# Substitutions in a nanobody against an Xre family transcriptional regulator

The target was a bacterial transcriptional regulator of the Xre family, possibly a single domain: MRTREIRQGQTMREDARSRIARHVRRLRVLRGLSQERLAELADLHRTYVGAVERGERNVSVATVERLATALGVDVSELLRPTQPTT

The starting nanobody, numbered sequentially like the target, was: EVQLVESGGGLVQPGRSLTLSCAASGFTVRNYWMGWYRQAPGKQRELVAAIVNSRTYYADSVKGRFTISRDNAKNSIYLQMNSLRPEDTALYYCAKIRPAGWGSFSESDADYWGQGTQVTVSS

Modelled complex:
Amino acid sequence: MRTREIRQGQTMREDARSRIARHVRRLRVLRGLSQERLAELADLHRTYVGAVERGERNVSVATVERLATALGVDVSELLRPTQPTT
Amino acid sequence: EVQLVESGGGLVQPGRSLTLSCAASGFTVRNYWMGWYRQAPGKQRELVAAIVNSRTYYADSVKGRFTISRDNAKNSIYLQMNSLRPEDTALYYCAKIRPAGWGSFSESDADYWGQGTQVTVSS
Repeated sequence: MRTREIRQGQTMREDARSRIARHVRRLRVLRGLSQERLAELADLHRTYVGAVERGERNVSVATVERLATALGVDVSELLRPTQPTT
Repeated sequence: EVQLVESGGGLVQPGRSLTLSCAASGFTVRNYWMGWYRQAPGKQRELVAAIVNSRTYYADSVKGRFTISRDNAKNSIYLQMNSLRPEDTALYYCAKIRPAGWGSFSESDADYWGQGTQVTVSS
């Protein structure tokens, strides 16, 4: 398992946008929230979370804070890199 | 250390108003789901109101009469209770809440509680 999956999971060069996209999706699903419900709770347009999760938005710090608050985590959780595991 | 300290309870006549306060320490209230629960004698704790970001939630029994608010500078939340009724008599708790299904809150969704402040509505 030292292939594409490990490199994606390793993400030494994964940018902040990709980290936010991945963690927002992960936490939203864990919380049982639809994309529209999360957007509502974060004071965002109903389609915004989908765009964030697809990596199509360059989110402001304030928006990351509102998403983190809605998901019940610290902002740092949305930026946490993937831990390499081999 | 997480602490939640409620105040502002008391004995009031029906139709009057009270404002409850909750001062938090050990965390920043702006960054979490916060709310007020109440427990009447012989009942389970029930959610009264919750706030996250700019969104508020109210139990049907208090809509239009109660308002939750947050003051980030004082790291506090409040519950303005208007048009109080005898059935509002309860011990009121401030809580830090984990996200769960919106609108389906239970007392198990709260991480931390205050000790409560008694509200008694009686003539």

All structures and outcomes here came from computation, and none was measured in the laboratory.

Round 1. Tyr32Thr, in CDR1, was predicted to impair binding severely relative to the starting design, the first parent. Tyr32 had only grazed the target's Thr69, yet the variant could not be placed reliably. So small a contact did not explain the loss; perhaps the ring supported the binder's own loop.

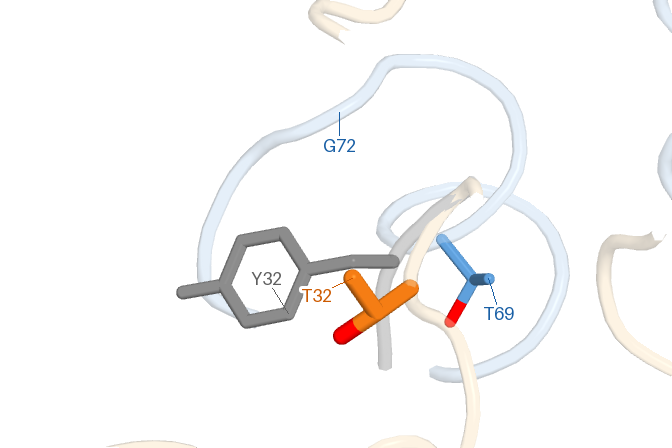
Tyr32Thr is overlaid on the parent's pose, with the old side chain gray, the new one orange, and target Thr69 and Gly72 blue. Here and below, any dashes link polar atoms that lie close in one sampled model; only those that persist from model to model count as bonds in the text.

Round 2. Tyr32Pro + Trp102Leu made the nanobody far less likely to bind, by the model. Trp102, in CDR3, had rested against target Arg37 and Leu41, and no dependable pose remained. Leucine offers less surface and proline restricts the backbone, so either could have contributed.

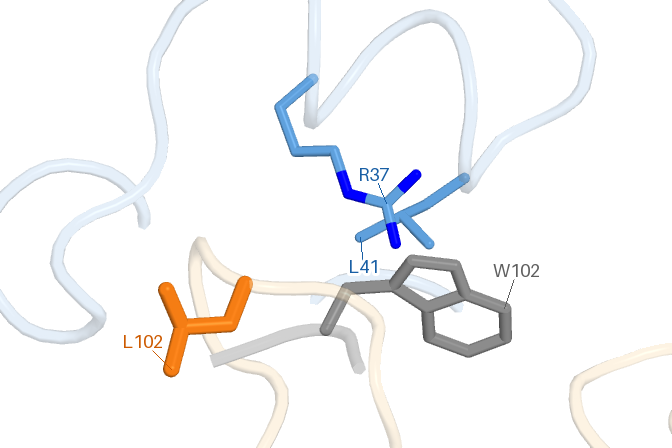
Trp102Leu is shown with target Arg37 and Leu41.

Round 3. With Asn53Val, in CDR2, the design was predicted to bind more weakly. Asn53 had hydrogen-bonded to the target backbone at Leu41 and Arg66 while lying against Arg66 and Thr69. The new pose was uncertain, plausibly because valine's side chain cannot form such bonds.

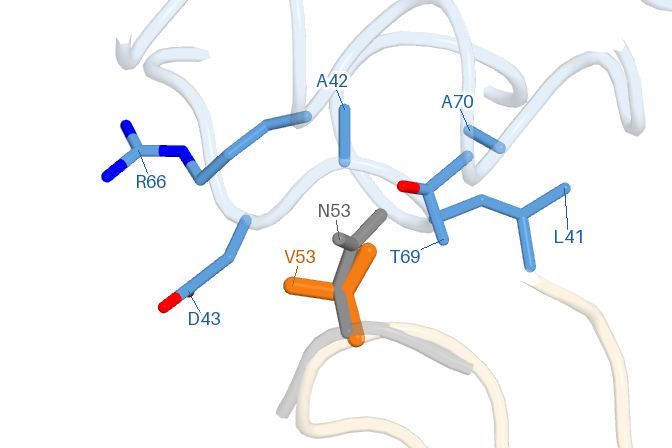
Asn53Val appears among target residues including Leu41, Arg66 and Thr69.

Round 4. Val52His + Asn53Val weakened predicted binding greatly, leaving no clear pose. Besides removing the asparagine, it put a larger, polar ring where Val52 had met target Thr69. Since Asn53Val alone had cost less, histidine probably added to the damage.

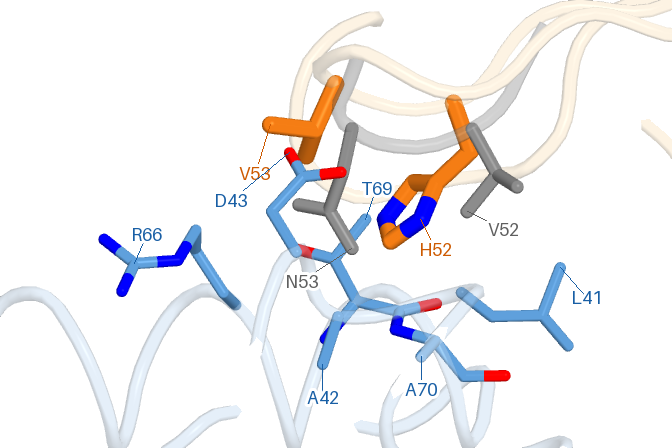
Val52His + Asn53Val is laid onto the parent's pose near target Leu41, Arg66 and Thr69.

Round 5. Ser54Gly + Arg55Lys, both in CDR2, was predicted to impair binding. Ser54 had hydrogen-bonded to target Asp43 through both backbone and side chain, while Arg55 had bonded to the backbone of target Glu40 and leaned on Glu40 and Leu41. Losing the hydroxyl or the guanidinium group may explain why the variant had no settled placement.

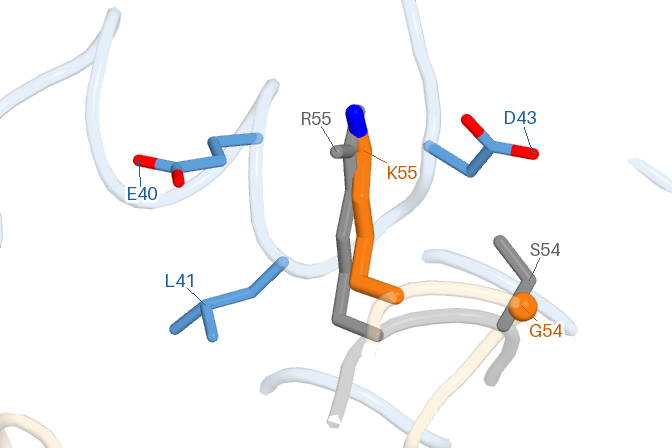
Ser54Gly + Arg55Lys is shown with target Glu40, Leu41 and Asp43.

Round 6. Asn53Asp + Arg55Tyr was predicted to bind much more weakly, with no trustworthy pose. Aspartate lacks the amide that donates hydrogen bonds to backbone carbonyls. The pair also made CDR2 more negative near target Glu40 and Asp43, a probable mismatch.

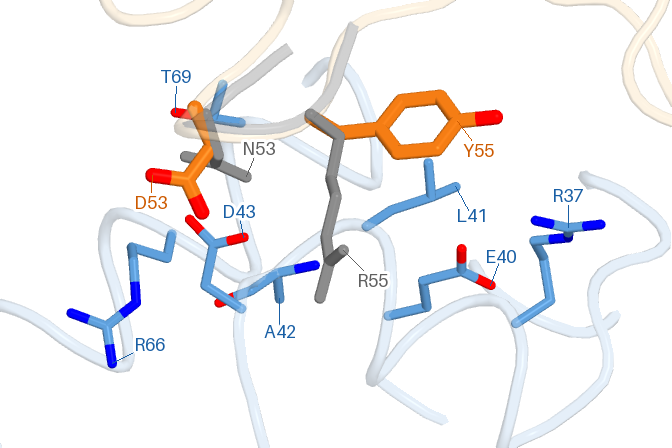
Asn53Asp + Arg55Tyr is overlaid on the parent's pose near target Glu40, Asp43 and Arg66.

Round 7. Pro99Leu + Gly101Gln, in CDR3, was predicted to improve binding and became the parent. Pro99 had lain against target Leu71 and Gly72; Leu99 instead met target Arg31 and hydrogen-bonded to it through its own backbone. Gln101 only brushed target Leu30, Arg31 and Gly32. The binder's Trp102 gained a backbone-to-backbone bond with Arg31 and contact with target Leu33, while its Trp33 lost a bond to target Thr69 and packing against Ala70. Replacing proline and glycine may have reshaped the loop, though neither substitution was tested alone.

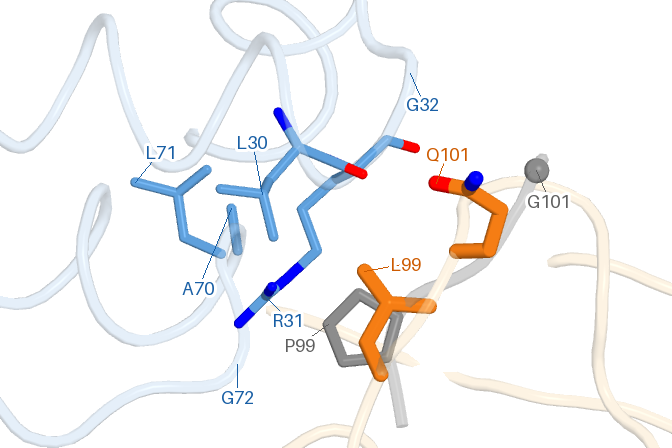
Pro99Leu + Gly101Gln appears with target residues including Arg31, Leu71 and Gly72.

Round 8. Arg30Lys + Ser54Ala was far less likely to bind than the new parent, by the model. In CDR1, Lys30 formed a salt bridge with target Glu65, which Arg30 had only skimmed, and binder Trp33 regained its bond to target Thr69. However, Ala54 merely touched target Asp43, without serine's hydrogen bonds, and CDR3 lost its bonds to target Arg31 and contact with Leu33. Those losses apparently outweighed the gains.

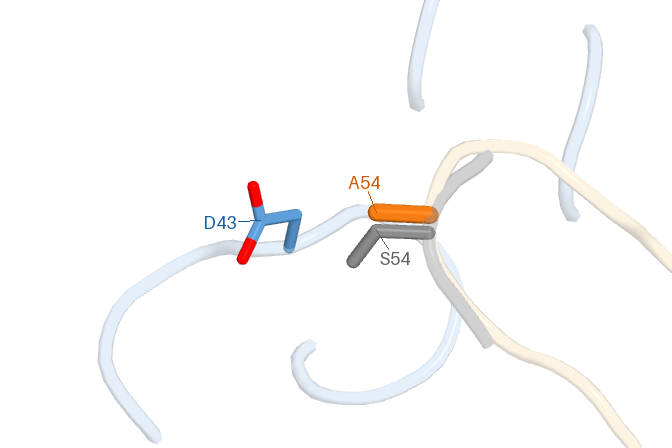
Ser54Ala is shown beside target Asp43.

Round 9. For Asn31Arg + Asn53Thr, predicted binding fell sharply, and the pose became unreliable. The binder's Asn31 had bonded through its backbone to target Thr69. A long arginine might have disturbed that arrangement, or threonine might have fallen short of Asn53's partners.

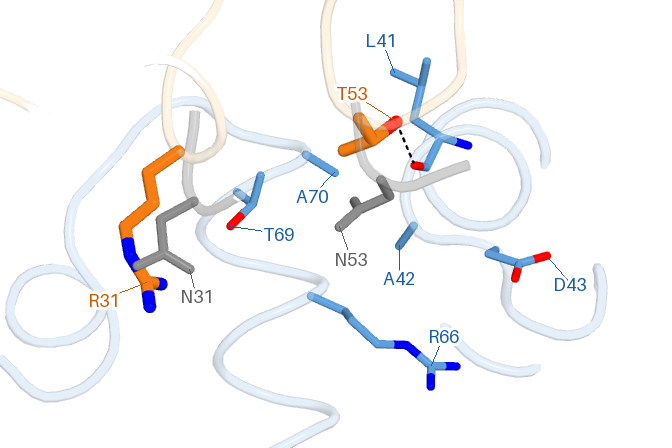
Asn31Arg + Asn53Thr appears near target Leu41, Arg66 and Thr69.

Round 10. Tyr32Ala + Val52Thr was predicted to impair binding heavily, and no convincing complex emerged. Both original residues had touched target Thr69, the tyrosine only lightly. Removing the ring echoed the first round, although adding a hydroxyl at valine's nonpolar contact could also have mattered.

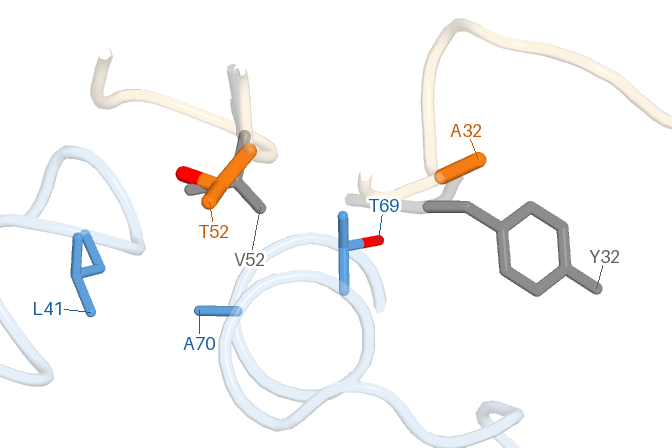
Tyr32Ala + Val52Thr is laid onto the parent's pose beside target Leu41, Thr69 and Ala70.

Round 11. Trp33Phe + Leu99Pro left the design much less likely to bind, by the model, and without a clear pose. Trp33, in CDR1, had covered target Leu41 and bonded to the backbone of Ala70, a bond phenylalanine's ring cannot supply. Restoring proline may also have undone CDR3's hold on target Arg31.

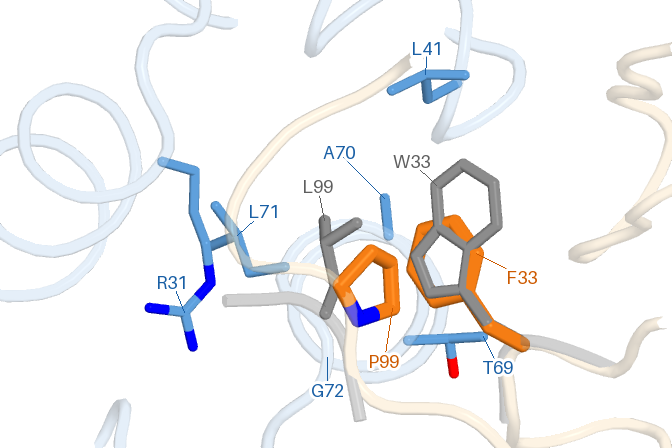
Trp33Phe + Leu99Pro is overlaid on the parent's pose near target Arg31, Leu41 and Ala70.

Round 12. Asn31Ser was predicted to bind more tightly and was carried forward. Serine kept the same backbone hydrogen bond to target Thr69, so the contacts did not explain the gain.

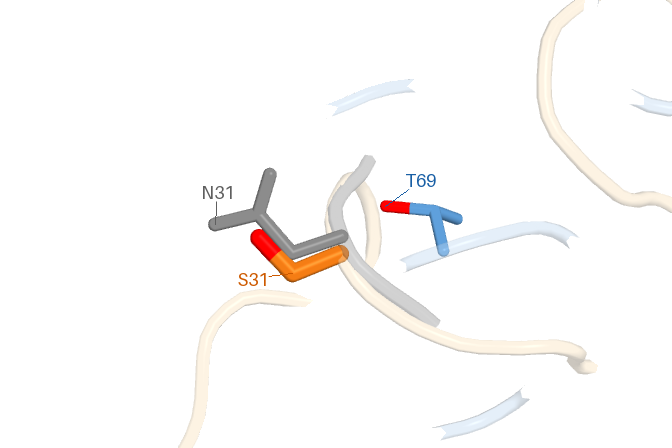
Asn31Ser is shown beside target Thr69.

Round 13. Val52Ile + Trp102Phe greatly impaired predicted binding, leaving the placement doubtful. Trp102 had spanned target Leu33, Arg37 and Leu41 while its backbone bonded to that of Arg31. Phenylalanine may have been too small for this patch, or isoleucine too bulky against target Thr69.

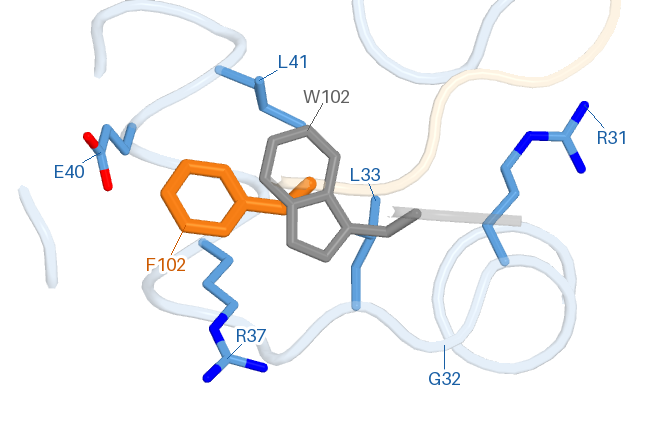
Trp102Phe appears with target residues including Arg31, Leu33, Arg37 and Leu41.

Round 14. With Ser31Tyr, the nanobody was predicted to bind far more weakly. Tyrosine lost the backbone bond to target Thr69 and only grazed it and Glu65. Binder Trp33 recovered contacts with target Thr69 and Ala70, but binder Tyr57 left target Leu41, and CDR3 lost its backbone bonds to target Arg31. The bulky ring seemed to shift the whole interface.

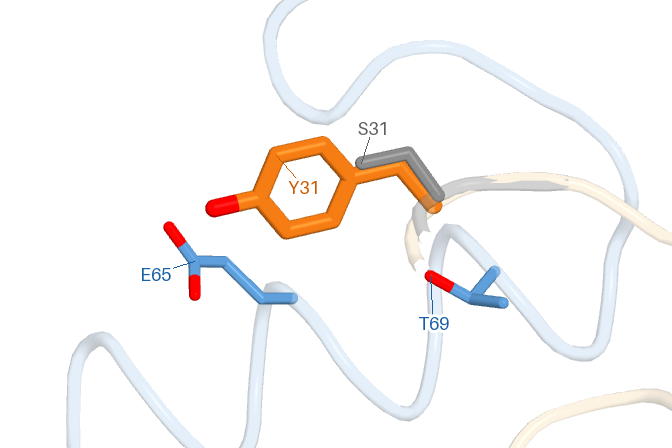
Ser31Tyr is shown with target Glu65 and Thr69.

Round 15. Val52Ile + Trp102Glu was much less likely to bind, by the model, and could not be positioned reliably. Although target Arg37 offered an opposite charge, glutamate probably suited neighboring Leu33 and Leu41 poorly. The accompanying isoleucine again prevented a clean attribution.

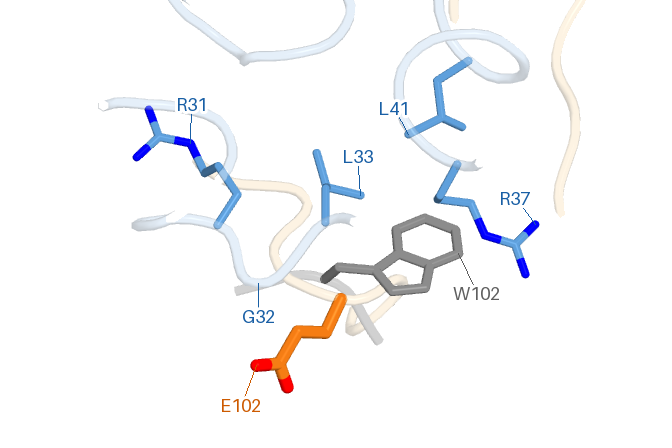
Trp102Glu is laid onto the parent's pose near target Leu33, Arg37 and Leu41.

Round 16. Asn53Arg + Ser54Gly was predicted to impair binding severely. It removed side chains that had bonded to the target's Leu41 and Arg66 backbone and to Asp43, and no firm pose remained. Arginine's length and glycine's flexibility may have compounded the loss.

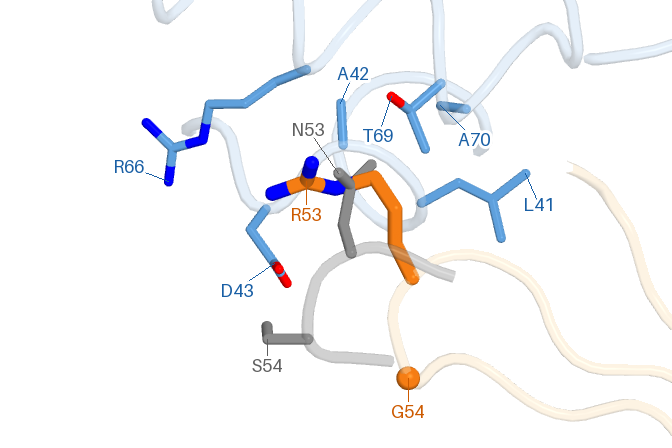
Asn53Arg + Ser54Gly appears near target Leu41, Asp43 and Arg66.

Round 17. Arg30Lys + Arg55Glu gave much weaker predicted binding and an uncertain pose. In this parent, Arg30 formed a salt bridge with target Glu65, and Arg55 with target Asp43. Lysine preserved the charge, whereas glutamate reversed it beside target Glu40 and Asp43, making repulsion a plausible but untested cause.

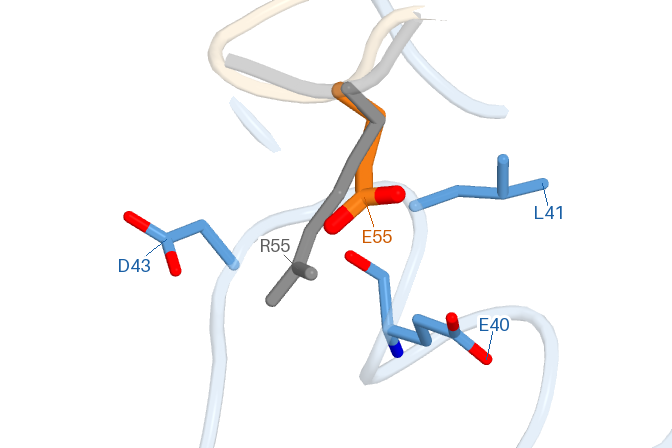
Arg55Glu is shown with target Glu40, Leu41 and Asp43.

Round 18. Asn53Trp made binding far less likely, by the model. Tryptophan spread over target Ala42, Glu65, Arg66 and Thr69 and kept the bond to Arg66's backbone, but lost the bond to Leu41's. Extra surface apparently could not replace the small amide's bridging role.

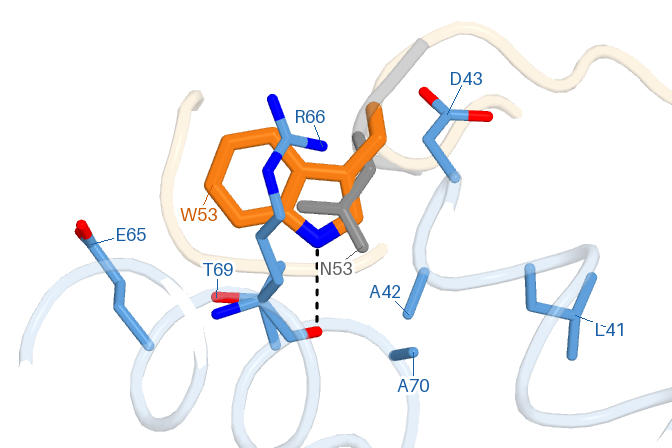
Asn53Trp appears among target residues including Leu41, Ala42, Glu65 and Arg66.

Round 19. Tyr57Phe + Ser106Gly was predicted to improve binding and was kept. Phe57, in CDR2, lay against target Leu41 as tyrosine had, while CDR3 position 106 made no lasting contact before or after. Binder Leu99 gained contact with target Leu71, and binder Arg55 lost contact with Leu41. A less polar ring or a more flexible loop might have helped, but the contacts did not distinguish them.

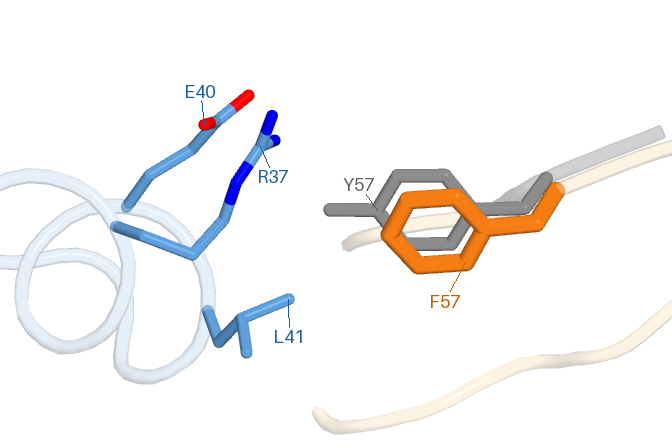
Tyr57Phe is shown with target Arg37, Glu40 and Leu41.

The best design carried Asn31Ser + Tyr57Phe + Pro99Leu + Gly101Gln + Ser106Gly. Its interface was modelled with confidence, and it was predicted to bind far more tightly than the start.

Its sequence was: EVQLVESGGGLVQPGRSLTLSCAASGFTVRSYWMGWYRQAPGKQRELVAAIVNSRTFYADSVKGRFTISRDNAKNSIYLQMNSLRPEDTALYYCAKIRLAQWGSFGESDADYWGQGTQVTVSS

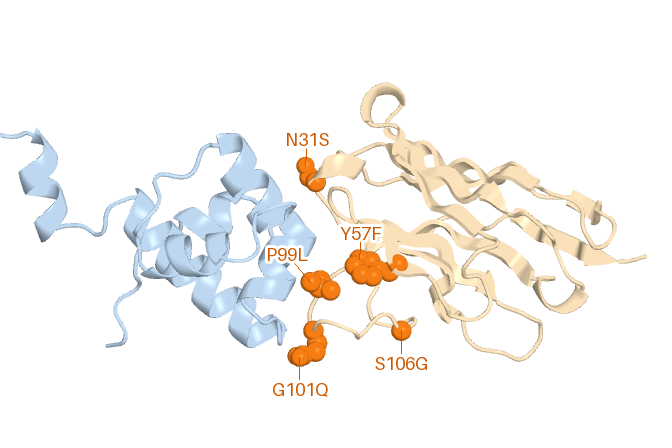
The final complex shows the target in pale blue, the binder in pale orange, and side chains that differ from the start as orange spheres.

The predictions favored a binder that hydrogen-bonded to the target's backbone and surrounded target Leu41 with aromatic rings, here Trp33, Phe57 and Trp102. In CDR2, they favored compact Val52 against target Thr69, Asn53's small amide bridging target Leu41 and Arg66, Ser54's hydroxyl at target Asp43, and positive Arg55 beside target Glu40 and Asp43. In CDR1, they favored positive Arg30 near target Glu65, small Ser31 at target Thr69, and retention of Tyr32. In CDR3, Leu99, Gln101 and Trp102 all ended up hydrogen-bonded to target Arg31.

The predictions argued against replacing the binder's Asn53, putting bulk at position 31 or removing the ring at 32. Acidic residues in CDR2, replacements for Val52 or Ser54, and smaller side chains at 33 or 102 also fared poorly, though that evidence came only from paired substitutions.